Engineer: The target is a leucine-rich repeat domain-containing protein from Segatella copri.

Target sequence: MKKKLLIIALCSIATHLFAYDFETNGIFYNIKSSKDLTAEVTNSSEVSYEGDIVIPDEVSFNGKTLKVVAIGIKSFLNSEKLTSVTFGKNVESIEDQAFCNCINLKDINIPHNVKTLGSNSFYGCNALTRITIPKSLTKIDYSAFADCANLSEIQFEDGLKIIGENMFEGCNSLTQIVIPNSVESIENYAFRFCEKLEKLIIEDGDTELCIGGFQPWSGTNVTDLYLGRNIGHLPGFYMQTFWVMTTPIQYTIGEKVTEMSWLACKNVETIVLKSIVPPACNSFSDSQYAKIKLYIPVGTKEAYMKAEPWKNFWNLTEGTPTGITHTIVDNDKIESIYSTNGCKVEKYVRGVNIVKMKSGKVYKIRK

Starting minibinder sequence: SSSESEMYEEILDIAVEMEKEVLKVSREHYKEMKKGGGFGNPEMVEKFNKKFEKIFESAQKKIEEARRRARQ

The predicted pose of the binder on its target:
């Protein structure tokens, strides 16, 4: 009897990946450090979390006050009735599978002091529609938000350095992504199978962006690419530095881009260049020179007609594509509009409009 | 030149074919991850990374051959 009871108790302890040290107010905890007085949230094999959970800053156990510093491994795994979590101020990590398959979790704000996301930490959170990725993150393990099928809005905080491996794989409601110019790397498969992703904006910046050698954009439908930064070359990823993606129909190249060696997309129809100084670029095929519509800044035709490969394009135009304001990523504001007679007008007129931006840039827009 | 233009067309075709192969293997990888409830492991990651490396090495070899032919 006593030996059998010990075996049963040891079996319960041996399954402790779902076991806990103590419970208070409906939340299960492990002691993470008895020396530093820290605890982590965990699960119970017998009770699933439901509804709205508030993670406290601290918990009391046996006369000690413990800081809640982590959401432990598998803490809310498969908690299908969980609808929101509010984090305490001391949470610094969200561990592997912590919110995996929380299919009704819709209200979550990752604290600004969270430094790590574990693998699959929010995998399959189908009720998430938006998320802010805090700049405090220094480690993002693979698939952190993979298969968040209804995630349609991602805000990357300015200062974020890394977009992790598989981080948004299979996020099938994303239609546009904006990459802040603080991001230094986008890792392998980061947006793989974002099948509705049509517009990618890489913000203007002075630093190089490194892109993982295993196709972060594979299986997307990006038709409009805004590239605002040079793409860096990583040792060991030499095969992939030329293949940002194969789907774009239009490339818009920001004024800070000085070189391009990755325009190998067979489907490109339009290239819009924003730099006054022609960027360095690989050659194109004769068919591409004959068919691609090249747009350059007003007043730069002489410079571009002297520069390889740009001088070889048959369809070079100063300005922007007429009536295609939705394909030009514009973080600038309209200052004034003029008719072709040079008259300032208050709103667009039928025909060609000359649009001056606050930056001093000028566009031709046909209405 | 005609020879150089033909080289770039061939390289574009190699890139498109490589993308098709990458997508096929990527769908296998994704399907296996979903069987495990979305979980990868180091052995599975390494298995698929080696498959992708073989695809890229094959494409690189074809590109180098196309460049060699254009220089003749």

Analyst: All structures and outcomes here are computed predictions, with no experiment to confirm them.

Engineer: The first mutant has Glu19→Met and Arg27→Lys in the binder's first helix. Glu19 rests against the target's Thr246, while Arg27 touches Phe193 and forms a salt bridge with Glu195.

Analyst: Predicted affinity is essentially unchanged, so the start remains the working design. Met19 shifts to the target's Val244, and Lys27 keeps Phe193 but loses the salt bridge, which may be dispensable.

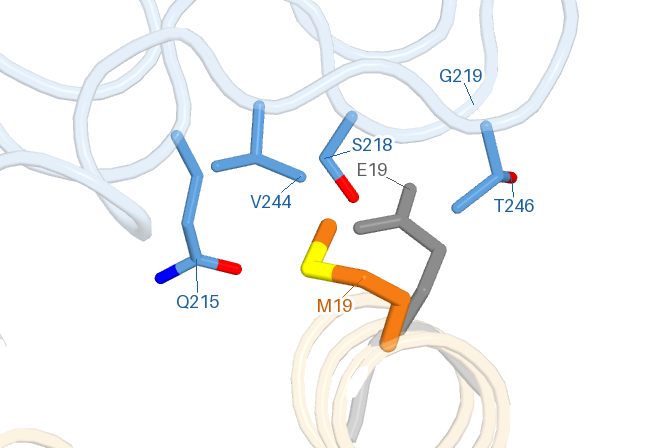
Glu19→Met near Val244 and Thr246, with the old side chain gray, the new one orange and target residues blue. These views use one predicted model apiece and draw its polar contacts as dashes; the discussion ignores those that don't recur across predictions.

Engineer: What about Gly38→Arg in the binder's loop and Asn49→Glu in its second helix? Gly38's backbone hydrogen-bonds to the target's Asn120, and Asn49 grazes Tyr189 and Phe214.

Analyst: The mutant is predicted to bind about as well and is set aside. Arg38 keeps the backbone bond and adds contacts, including salt bridges to the target's Asp147 and Glu169, while Glu49 meets Phe214. The cost of taking charges out of water may offset these gains.

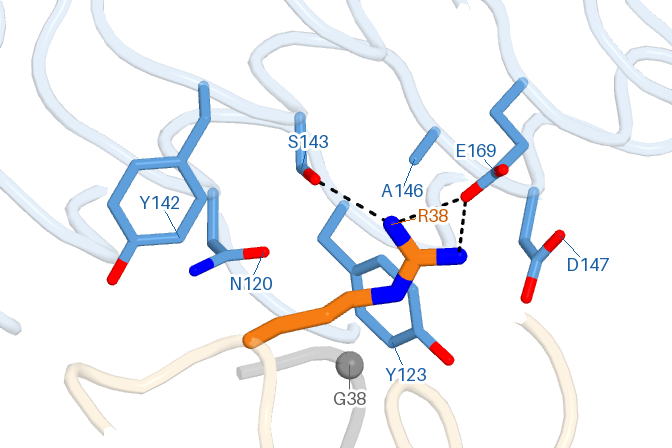
Gly38→Arg near Asn120, Asp147 and Glu169, with the old binder laid onto the new pose.

Engineer: And Glu19→Asn with Tyr30→Asn? Glu19 touches the target's Thr246; Tyr30 hydrogen-bonds to Asp147 and lies against Glu169 and Phe193.

Analyst: Predicted affinity decreases, so neither stays. Asn19 hydrogen-bonds to the target's Gln215, Thr246 and Val244 backbone, but Asn30 retains only Phe193. Losing the ring's reach plausibly outweighs the new bonds.

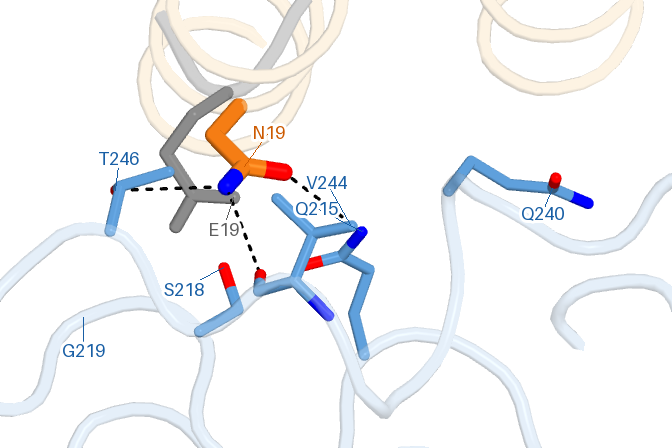
Glu19→Asn near Gln215, Val244 and Thr246.

Engineer: Suppose Glu19→Arg comes with Phe39→Tyr. Glu19 sits by the target's Thr246, and Phe39, in the binder's loop, by Gln97 and Asn120.

Analyst: Predicted affinity holds level, and the working design stands. Arg19 hydrogen-bonds to the target's Thr246, and Tyr39 also reaches Tyr142. Even the charge at binder position 19 seems to matter little.

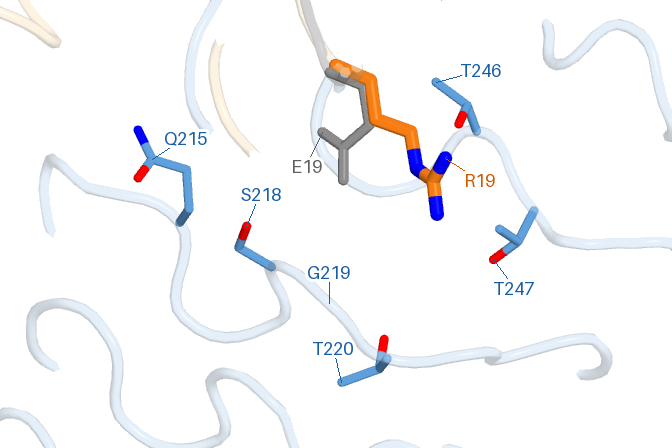
Glu19→Arg near Gln215 and Thr246.

Engineer: How do Tyr30→Lys and Asn49→Phe fare? Tyr30 spans the target's Asp147, Glu169 and Phe193, while Asn49 skims Tyr189 and Phe214.

Analyst: This mutant is predicted to bind worse and is dropped. Phe49 meets the target's Phe214. Lys30 keeps Phe193 and pairs with Asp147, but the binder's Lys34 loses its own bridge to that aspartate. The lysines may compete, and tyrosine's loss is again suspect, though never isolated.

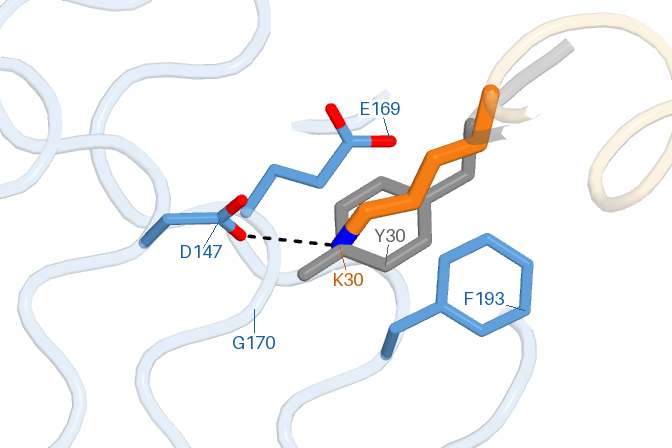
Tyr30→Lys near Asp147, Glu169 and Phe193.

Engineer: Take Met33→Leu in the first helix and Glu53→Ile in the second. Met33 brushes the target's Ser143, and Glu53 has no lasting contact.

Analyst: Predicted affinity increases, and both enter the working design. Leu33 settles against the target's Tyr142 and Ile53 against Phe237, while the binder's His29 gains contact with Tyr189. Burying hydrophobic side chains against aromatic rings probably helps, though either mutation could be responsible.

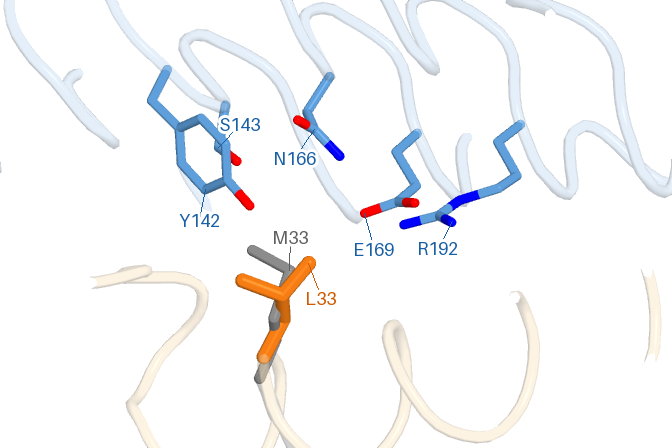
Met33→Leu near Tyr142 and Ser143.

Engineer: On that background, what of Ser26→Gly and Phe56→Tyr? Ser26, in the first helix, hydrogen-bonds to the target's Arg192 and touches Phe193. Phe56, in the second, leans on Phe214.

Analyst: The pair is predicted to bind better and is carried forward. Gly26 gives up most of serine's contact, while Tyr56 keeps the target's Phe214 and hydrogen-bonds to Gln215. A ring with a polar tip may suit this mixed surface, but glycine's share is unknown.

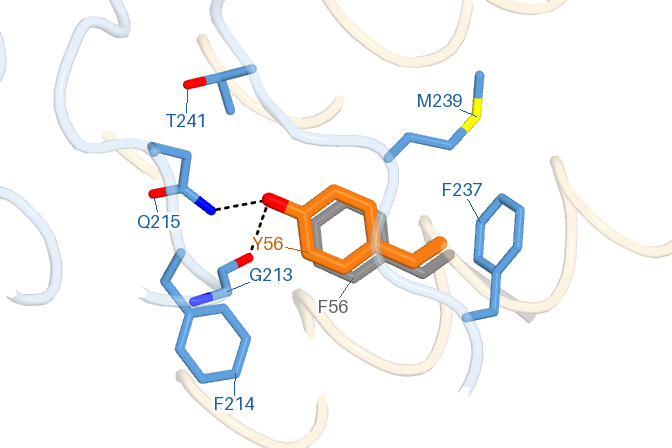
Phe56→Tyr near Phe214, Gln215 and Met239.

Engineer: Now Ser5→Tyr and His29→Val, both in the first helix. Ser5 hydrogen-bonds to the target's Asp286, including its backbone. His29 lies against Tyr189 and hydrogen-bonds to Arg192.

Analyst: Predicted affinity decreases sharply, and both are discarded. The binder cannot be placed reliably, so its contacts are unknown. Tyrosine may be too bulky for serine's spot, and valine's side chain cannot hydrogen-bond.

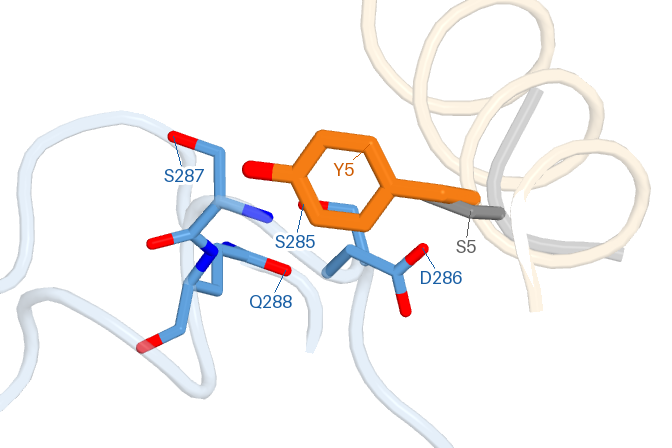
Ser5→Tyr near Ser285 and Asp286, with the mutant laid onto the earlier design's pose.

Engineer: What happens with Tyr8→Ile and Phe39→Gln? Tyr8, early in the first helix, covers the target's Ser283, Phe284 and Ser285. Phe39 touches Gln97 and Asn120.

Analyst: Predicted affinity increases, making this the working design. Ile8 covers the same stretch, and Gln39 keeps only the target's Gln97. The binder's Glu4 gains a hydrogen bond to Ser283, and its Ser5 gains contact with Ser285 while losing a bond to Asp286. A smaller residue 8 may let the helix sit closer, though Gln39 could contribute.

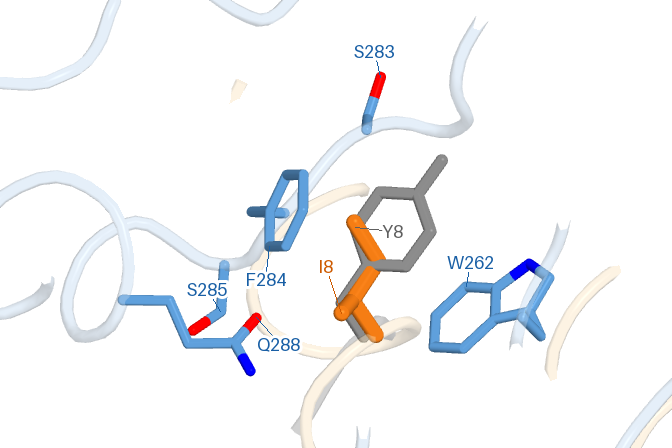
Tyr8→Ile near Ser283, Phe284 and Ser285.

Engineer: Consider Val16→Glu in the first helix and Asn41→Thr in the loop. Val16 rests on the target's Lys266, and Asn41 has no regular partner.

Analyst: There is no real change in predicted affinity, so neither is kept. Thr41 stays free, and Glu16 forms a salt bridge with the target's Lys266. The binder's Asp13 already pairs with that lysine, so another acid may add little.

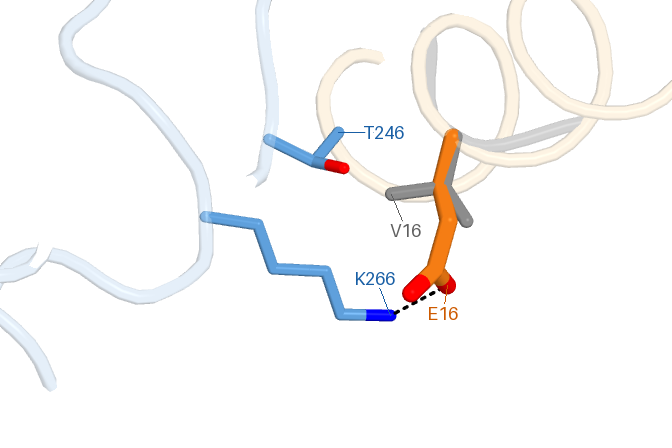
Val16→Glu near Thr246 and Lys266.

Engineer: And Ser5→Tyr with Ile63→Asn? Ser5 touches the target's Ser285 and hydrogen-bonds to Asp286's backbone. Ile63, in the second helix, makes no consistent contact.

Analyst: The mutant is predicted to bind much worse and is dropped. Tyr5 touches the target's Asp286 but loses the bond and Ser285, and Asn63 finds no partner. Both steep declines share Tyr5, suggesting a cramped site, although Asn63 might also unsettle the binder's fold.

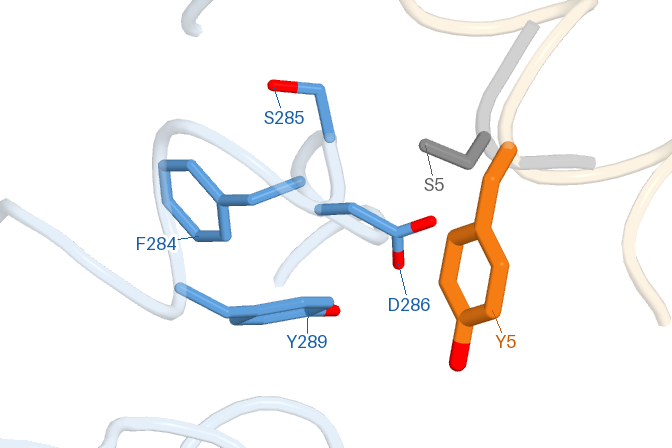
Ser5→Tyr near Phe284, Ser285 and Asp286.

Engineer: What about Glu19→Gln with the loop mutation Gly40→Asn? Glu19 now only grazes the target's Thr246, as Gly40 does Tyr142.

Analyst: Predicted affinity stays about level, leaving the working design as it is. Gln19 hydrogen-bonds to the target's Gln215 and the backbones of Phe242 and Val244, while Asn40 meets Tyr142. These bonds may simply replace bonds to water.

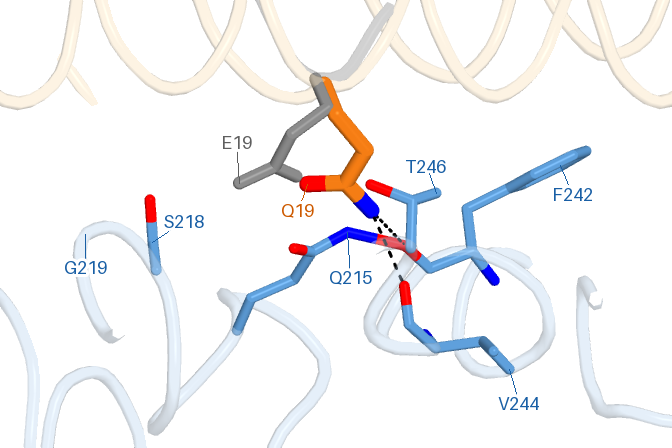
Glu19→Gln near Gln215, Phe242 and Val244.

Engineer: Suppose Ile8→Tyr and Tyr56→Phe restore two starting residues. Ile8 covers the target's Ser283 through Ser285, and Tyr56 now lies against Phe214 and Met239.

Analyst: Predicted affinity decreases, so Ile8 and Tyr56 stay. Tyr8 loses the target's Ser285, Phe56 loses Met239, and the binder's Glu4 no longer bonds to Ser283. This fits the earlier inferences without separating the two positions.

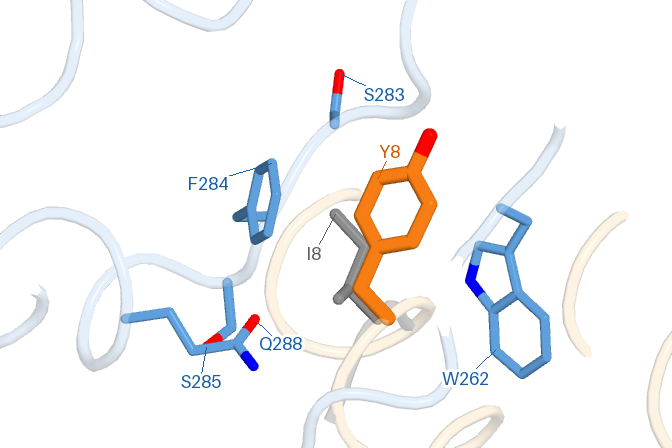
Ile8→Tyr near Ser283, Phe284 and Ser285.

Engineer: How about Ile8→Val and His29→Gln? Ile8 spans the target's Ser283 through Ser285, and His29 engages Tyr189 and Arg192.

Analyst: It is predicted to bind about equally and is not adopted. Val8 keeps the same partners, while Gln29 loses the target's Tyr189 but still hydrogen-bonds to Arg192. Compactness at position 8 and that bond at 29 may be enough.

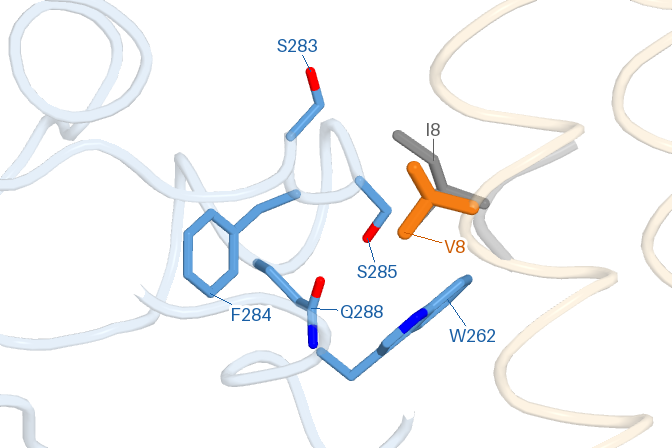
Ile8→Val near Ser283, Phe284 and Ser285.

Engineer: Which design is best overall?

Analyst: The one carrying Tyr8→Ile, Ser26→Gly, Met33→Leu, Phe39→Gln, Glu53→Ile and Phe56→Tyr. It has a confidently modelled interface and is predicted to bind far better than the start.

Final sequence: SSSESEMIEEILDIAVEMEKEVLKVGREHYKELKKGGGQGNPEMVEKFNKKFIKIYESAQKKIEEARRRARQ

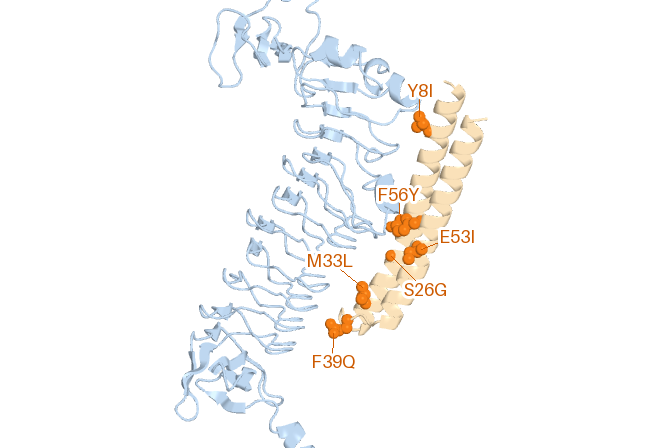
The final complex, with the target pale blue, the binder pale orange and side chains that differ from the start as orange spheres.

Engineer: What does this target want from a binder?

Analyst: With the caution that mutations always come in pairs, the predictions favor a small hydrogen-bonding residue at binder position 5 and a compact, branched one at 8, against the target's Ser283 through Asp286. They favor a hydrogen-bonding side chain at 29 for the target's Arg192, and tyrosine at 30 across Asp147, Glu169 and Phe193. The binder's Phe52, Ile53 and Tyr56 supply hydrophobic cover for the target's Phe214, with Tyr56 reaching Met239, and leucine appears to suit position 33. Binder residues Asp13 and Lys34, never varied, pair with the target's Lys266 and Asp147.

The predictions argue against bulky rings at binder position 5 and probably 8, and against replacing Tyr30 with asparagine or lysine. Extra salt bridges or hydrogen bonds from positions 16, 19 and 38 bring no predicted gain.